Designing a minibinder against a LytTR-type domain

A tyrosine on a beta strand, offering both an aromatic face and a hydroxyl group, marks this site on an HTH LytTR-type domain-containing protein from Spirosomataceae. Its partner here is a helical minibinder of 82 residues. Every structure and binding outcome described below is a computational prediction, with no measurement behind it.

Target sequence: MHKLRKNEPNEIIYLKADSNYTIFEFTNGEKDISGFTLKHHQEKPELKGFLRVNRAYLLNPKYIDRIIKQDSTFDIRLSDGTKTKVSRRRLQTIIPRAEKYSLFG

Starting binder: DSAEEAFESVLAADPDVSLSEETREAVVKAAVRFARVLKRNGFSFFSSSGRRPFLPYLKKYGSGNYKKIKRAFLRVFRALQE

Modelled complex:
């Protein structure tokens, strides 16, 4: 399978933490890996606006399809089909930002 | 843990490697952990990206043994791709 079409940007969909490594997922289907933690990357200016929704995921809000409130949880679906959740302790931070980006379903 | 056994076997078979038991164990654990992360996230084990996160371990444990530790890691790394 080819990557994105030539005239489409190759952008980060999300960063994922795995065993002190950080995995980058891109819109063109490519991946990269970093020896720095997700927290380290989260603090970089070029990732300003990305949403740390739980310990494992830092998301580009442009590629969040929607966030769905279900009882006490907030489920997230990304444009590539990936699913995750907002952790309870991060709800206070994430809800206002998700409203700003118009991400609720 | 066949990857751990293979890595230990490569290190043990090299007569020029003079590592303490603690250093050998730490290098093996780091290499196996990294190889597992690469495999479960769909990375090719031979790419230059796969070697960069191992660099801090090479700096920490590699004085005097840098080339041997790197060679042992690459052998295990390649074997996991086949």
């Amino acid at each position: 399978m080819h990557k994105l079409r030539k005239n489409e940007p190759n952008e980060i969909i999300y960063l994922k933490a795995d065993s002190n490594y950080t995995i980058f997922e891109f819109t063109n289907g490519e991946k990269d890996i970093s020896g720095f933690t997700l927290k380290h990357h989260q603090e970089k200016p070029e990732l300003k606006g990305f949403l740390r929704v739980n310990r494992a995921y830092l998301l580009n809000p442009k590629y969040i399809d929607r966030i769905i409130k279900q009882d006490s949880t907030f489920d997230i679906r990304l444009s590539d089909g990936t699913k995750t959740k907002v952790s309870r302790r991060r709800l206070q931070t994430i809800i206002p930002r998700a409203e700003k980006y118009s991400l609720f379903g | 843990d066949s990857a751990e056994e293979a890595f230990e076997s490569v290190l043990a078979a090299d007569p020029d490697v003079s590592l303490s038991e603690e250093t050998r164990e730490a290098v093996v654990k780091a290499a196996v952990r990294f190889a597992r992360v690469l495999k479960r996230n769909g990375f090719s084990f031979f790419s230059s990206s796969g070697r960069r996160p191992f660099l801090p371990y090479l700096k920490k444990y590699g004085s005097g043994n840098y080339k041997k530790i790197k060679r042992a890691f690459l052998r295990v790394f390649r074997a996991l791709q086949e």

The tyrosine is target Y21, and the binder's F34, V37 and P53 gather around it. From binder helix 2, R40 forms a salt bridge with target D18, while N41 hydrogen bonds to target K16 and D18. In the following loop, F43 covers target I23, K31, D32 and I33, and in helix 3, S49 hydrogen bonds to target D32.

All mutations are in the binder. Each variant is made from, and compared with, the baseline, meaning the best design so far.

1. R33→F leaves predicted affinity about the same. In helix 2, the arginine only grazes target S19, whereas phenylalanine rests against both S19 and Y21. The extra packing brings no evident benefit, and the starting design remains the baseline.

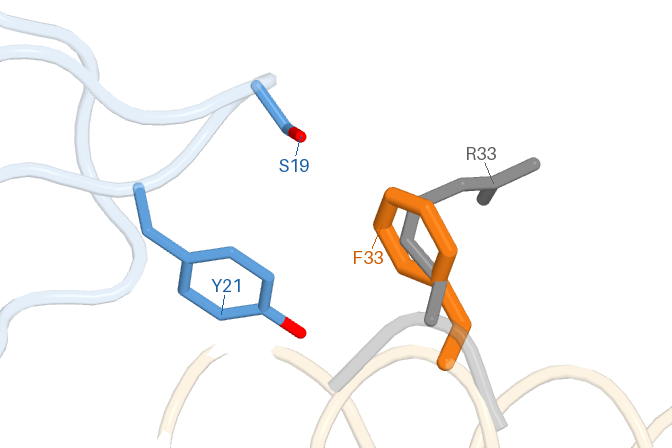
R33→F beside target S19 and Y21, with the old side chain in gray, the new one in orange and target residues in blue. The close-ups each come from a single predicted structure, whose polar contacts are dashed; the text goes by what most predictions agree on, which may be fewer bonds.

2. N41→R gives a large predicted loss. The asparagine hydrogen bonds to target K16 and D18, makes a backbone hydrogen bond with K31 and leans on I23. With arginine, the binder cannot be placed reliably. A long, positive side chain may be a poor fit where a compact amide sits beside target lysines.

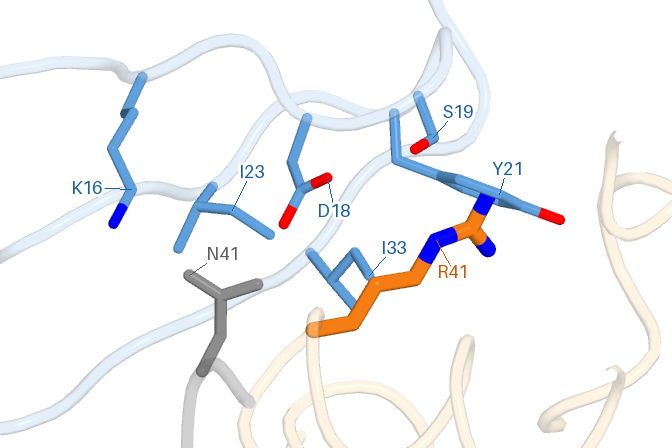
N41→R laid onto the earlier design's pose, near target K16, D18 and I23.

3. N41→Y/F43→D is inferior by the score. It replaces the amide facing target K16 and D18 with a bulky ring, and the loop's phenylalanine with an acid. The resulting pose is too uncertain to read contacts from. Repulsion from target D32 is plausible, but either mutation could be responsible.

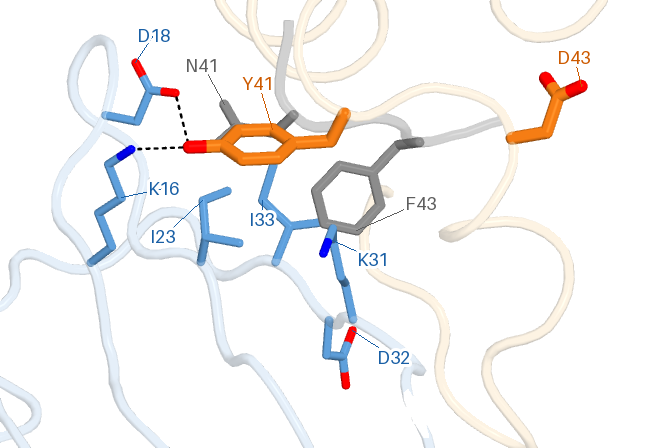
N41→Y/F43→D with target K16, D18, I23, K31, D32 and I33.

4. With F43→L, predicted affinity rises. Leucine gives up the ring's contact with target I23 but still lies along K31, D32 and I33, and binder F34 now reaches target I33 too. A smaller hydrophobic residue in the loop may let helix 2 settle more comfortably. This variant becomes the baseline.

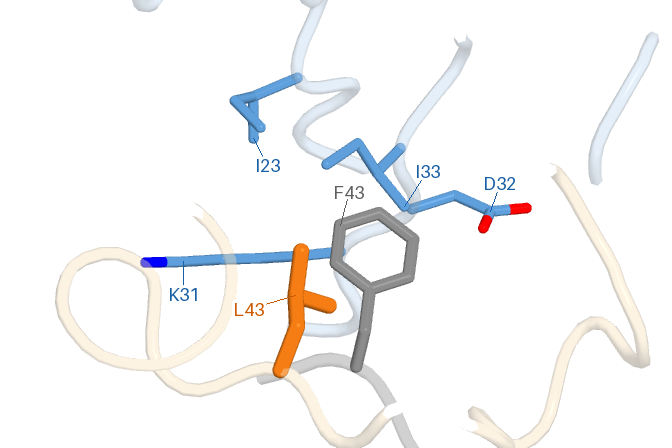
F43→L against target I23, K31, D32 and I33.

5. R33→Q is level with the baseline by the score. Glutamine sits against target S19, where arginine makes only glancing contact with S19 and N20. The positive charge seems dispensable here, but the mutation is not carried forward.

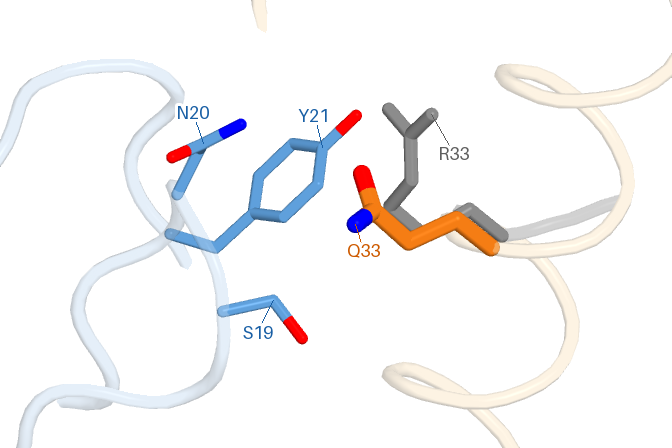
R33→Q near target S19, N20 and Y21.

6. E5→R/P53→A/Y57→R/A72→S brings a predicted gain. In helix 3, Y57 hardly reaches target Y21, while R57 lies against it and hydrogen bonds to it and to the backbone of target N20 and G35. A53 touches target Y21, I33 and S34, where the baseline's proline meets only I33. Binder R52 loses its salt bridge with target D32, and positions 5 and 72 have no lasting target contact before or after. The helix 3 mutations are the likely contributors, though neither is isolated. All four enter the baseline.

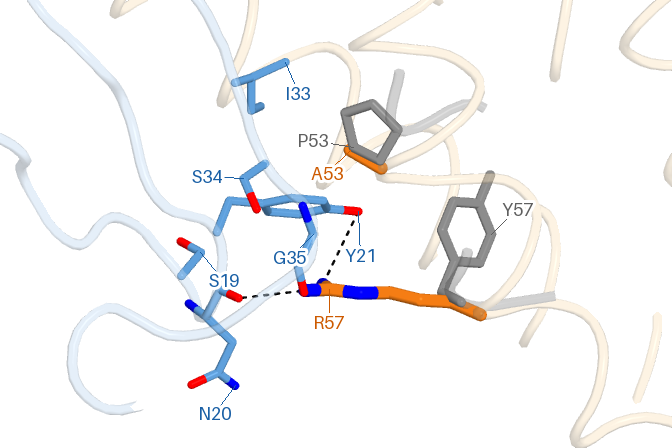
Y57→R and P53→A with target N20, Y21, I33, S34 and G35.

7. Predicted affinity falls with N41→I. Isoleucine nestles against target I23, K31 and I33, but its side chain cannot reproduce the hydrogen bonds to K16 and D18. Binder L43 also slips off target K31. Hydrophobic contact apparently does not compensate for leaving those charged groups without their partner.

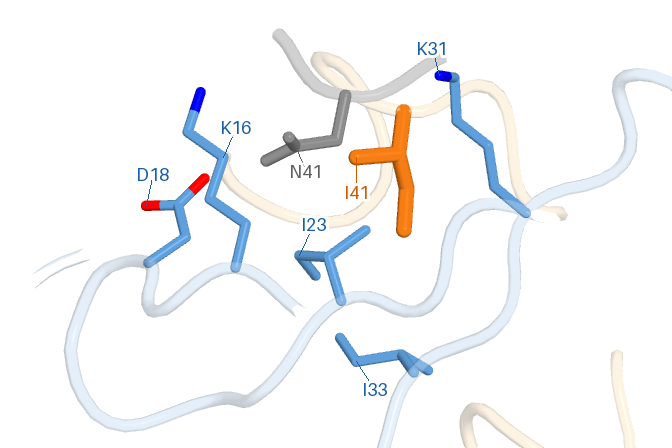
N41→I among target K16, D18, I23, K31 and I33.

8. R40→Q/N41→Q produces a predicted loss. Q40 only brushes target D18, giving up the salt bridge and the hydrogen bond to S19. Q41, one methylene longer than asparagine, still bonds to target D18 and K31 but no longer to K16. Either change could weaken this polar cluster.

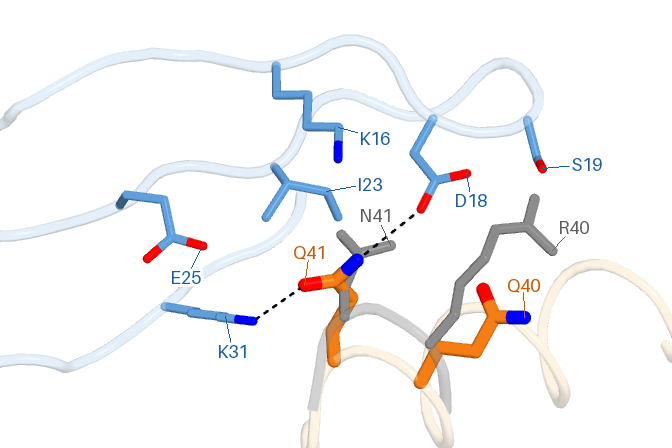
R40→Q/N41→Q facing target K16, D18, S19 and K31.

9. G50→I/A53→Q is inferior to the baseline by the score. I50 presses on target I33, which glycine scarcely meets, and Q53 trades contact with target Y21 for a hydrogen bond to the G35 backbone. Meanwhile, binder S49 loses its bond to target D32, and binder R57 its bond to target N20. The added bulk may nudge helix 3 out of place.

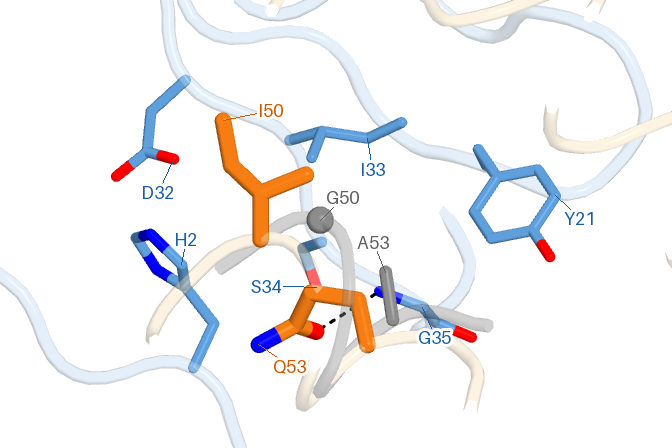
G50→I/A53→Q alongside target Y21, D32, I33, S34 and G35.

10. L43→E/R57→K lowers predicted affinity. Glutamate holds on to target K31 but loses D32 and I33, perhaps because an acid suits neither an acidic nor a hydrophobic neighbor. Lysine still touches target Y21 and bonds to the G35 backbone, but lacks arginine's hydrogen bonds to N20 and Y21. The two effects cannot be separated.

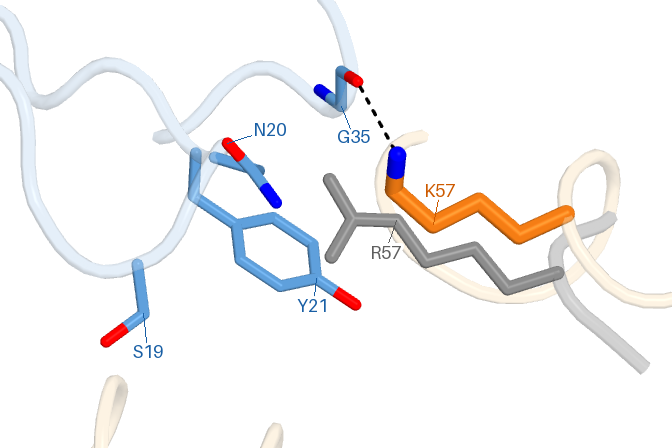
R57→K near target S19, N20, Y21 and G35.

11. R33→Q/G50→S is superior by the score. Q33 rests on target S19, whereas R33 has no stable contact in this baseline. S50, like the glycine, only skims target I33. These small differences do not clearly explain the gain. R33→Q alone was neutral on an earlier baseline, which hints at a role for the serine or the combination. Both mutations are kept.

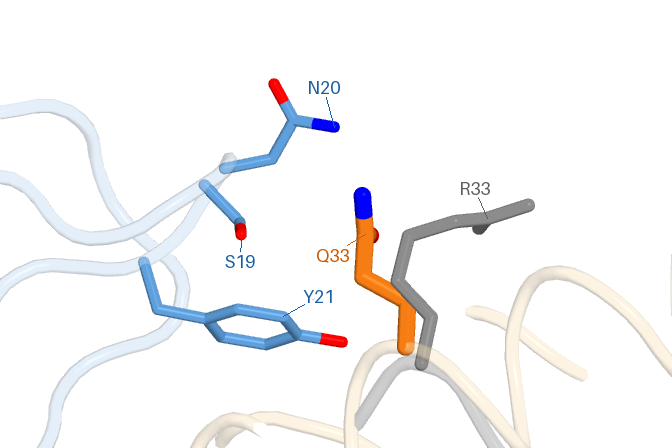
R33→Q with target S19, N20 and Y21.

12. Predicted affinity falls sharply with N41→W/S50→M/F54→Y/R57→I. Tryptophan retains a hydrogen bond to target D18 but merely leans on K16, and binder R40 loses its bond to target S19. I57 has none of arginine's hydrogen bonds and just grazes target Y21, while Y54 loses a faint contact with that ring. Binder M50 and L38 gain packing against target I33. The missing polar contacts probably outweigh this, though no single mutation can be blamed.

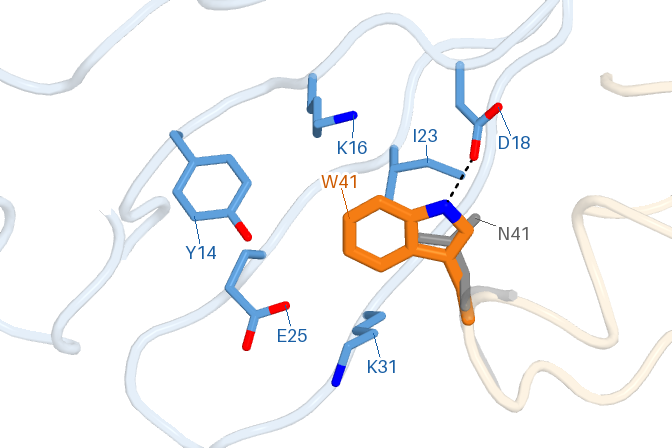
N41→W among target K16, D18, I23 and K31.

13. F34→L results in a predicted loss. The helix 2 phenylalanine spans target Y21 and I33, while leucine reaches only Y21. Binder L38 picks up contact with target I33, but binder R57 loses its hydrogen bond to target Y21. The larger ring may help keep that tyrosine aligned with its other partners.

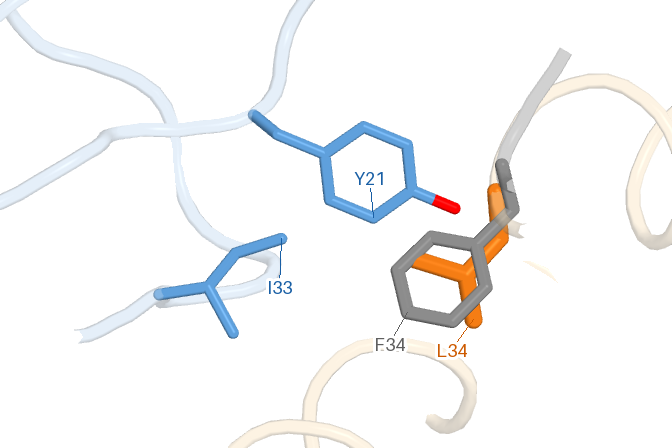
F34→L with target Y21 and I33.

14. S49→I causes a large predicted loss. Isoleucine lies against target D32 and I33 in place of serine's hydrogen bond to D32. Binder L38 gains contact with target I33, and binder N41 a backbone hydrogen bond with target K31, without rescuing the variant. Covering a carboxylate with hydrocarbon while removing its partner is a likely cause.

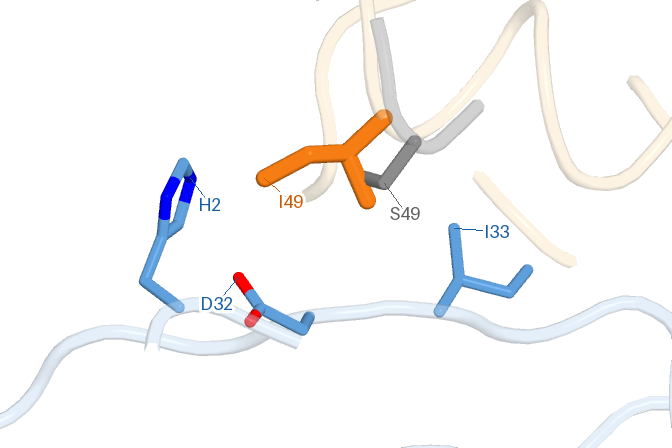
S49→I near target H2, D32 and I33.

15. S49→I/P56→D is inferior by the score. Again packing replaces the hydrogen bond to target D32. D56 reaches target F36, where proline has no regular contact, but binder L43 leaves target D32 and binder R57 loses its bonds to target N20 and Y21. The loss is milder than with S49→I alone, so D56 may compensate in part.

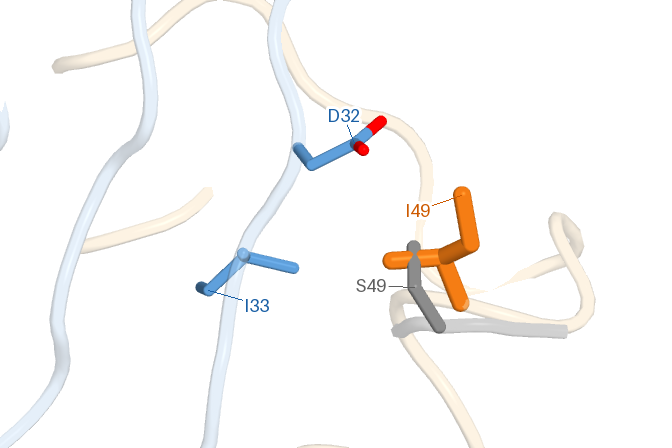
S49→I beside target D32 and I33.

16. K60→Q makes no appreciable difference to predicted affinity. Neither side chain at this helix 3 position keeps contact with the target, which probably explains why the charge can go. The baseline retains lysine.

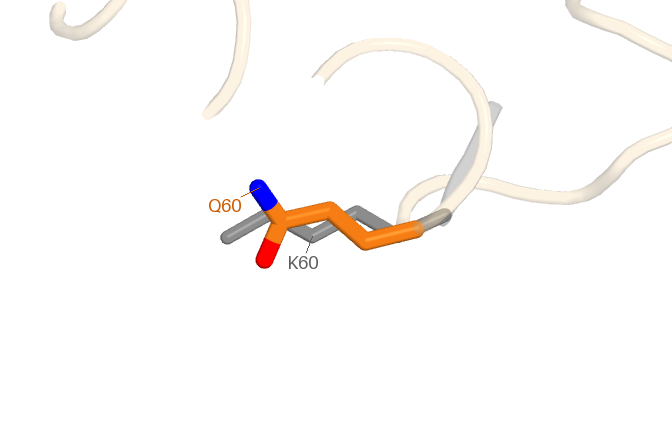
K60→Q, with no target residue close enough to be drawn.

17. With S50→V/A53→Y, predicted affinity falls steeply. Valine makes fuller contact with target I33 than serine does. Tyrosine abandons alanine's contacts with target Y21 and I33 and stretches along S34, G35 and F36, while binder R57 adds packing against target G35. As in variant 9, this face of helix 3 seems to accommodate bulk poorly.

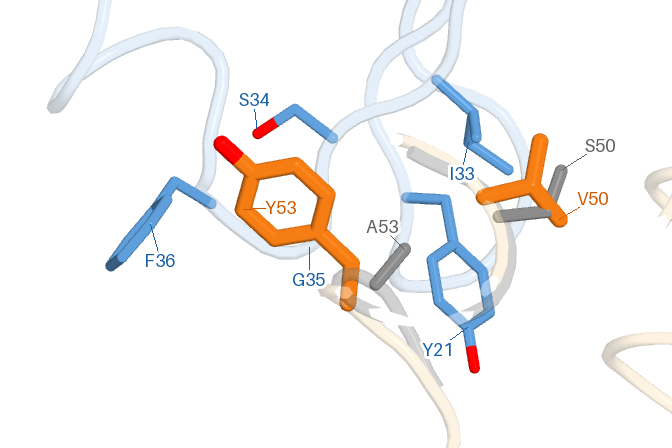
S50→V/A53→Y with target Y21, I33, S34, G35 and F36.

18. L43→Y/A53→Q/F54→Y/R57→Y is far inferior by the score. Y43 preserves the loop's packing and adds a hydrogen bond to the backbone of target K31. Q53 bonds to the backbone of target G35 but leaves Y21, and neither Y54 nor Y57 holds a target contact. Losing arginine's bonds to target N20, Y21 and G35 is a plausible cause, although the four mutations act together.

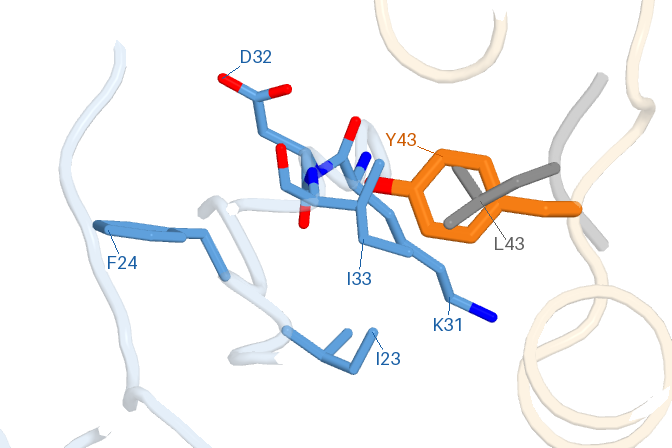
L43→Y against target I23, K31, D32 and I33.

19. Q33→R/S50→N gives a predicted loss. Arginine touches target S19 much as glutamine does. Asparagine sits more firmly on target I33 than serine, and binder F34 loses its own contact there. Since single mutations at position 33 changed little, the larger residue at 50 is the likelier cause.

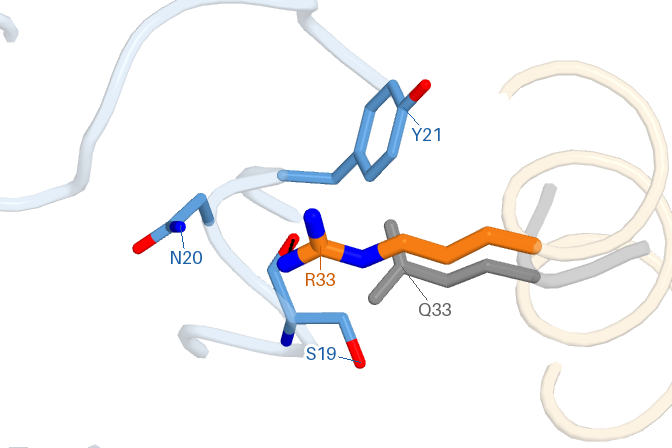
Q33→R near target S19, N20 and Y21.

The best design overall is variant 11, which carries E5→R/R33→Q/F43→L/G50→S/P53→A/Y57→R/A72→S. It shows a large predicted gain over the start, and its interface is modelled with confidence.

Final binder: DSAERAFESVLAADPDVSLSEETREAVVKAAVQFARVLKRNGLSFFSSSSRRAFLPRLKKYGSGNYKKIKRSFLRVFRALQE

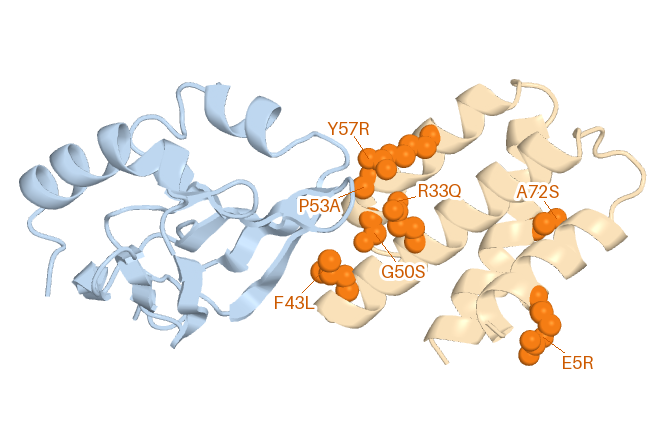
The whole final complex, with the target in pale blue, the binder in pale orange and side chains that differ from the start as orange spheres.

Against this target, the predictions favor well-placed polar groups around a compact hydrophobic center. On binder helix 2, that means asparagine at 41, bonding to target K16 and D18, next to arginine at 40, pairing with D18. Every variant that replaces N41 fares worse. On helix 3, they favor serine at 49 for target D32 and arginine at 57 for target Y21 and the nearby backbone, though positions 40 and 57 were only changed alongside others.

For packing, the predictions prefer phenylalanine at binder position 34, bridging target Y21 and I33, and leucine at 43. Binder V37 also lies against target D18 and Y21 but is untested. Small residues, serine at 50 and alanine at 53, appear to suit the close approach of helix 3, while binder positions 33 and 60 tolerate the single mutations tried. The changes to avoid are hydrophobic replacements for the polar anchors and extra bulk at 50 and 53, since the new contacts they make repeatedly come with lower predicted affinity.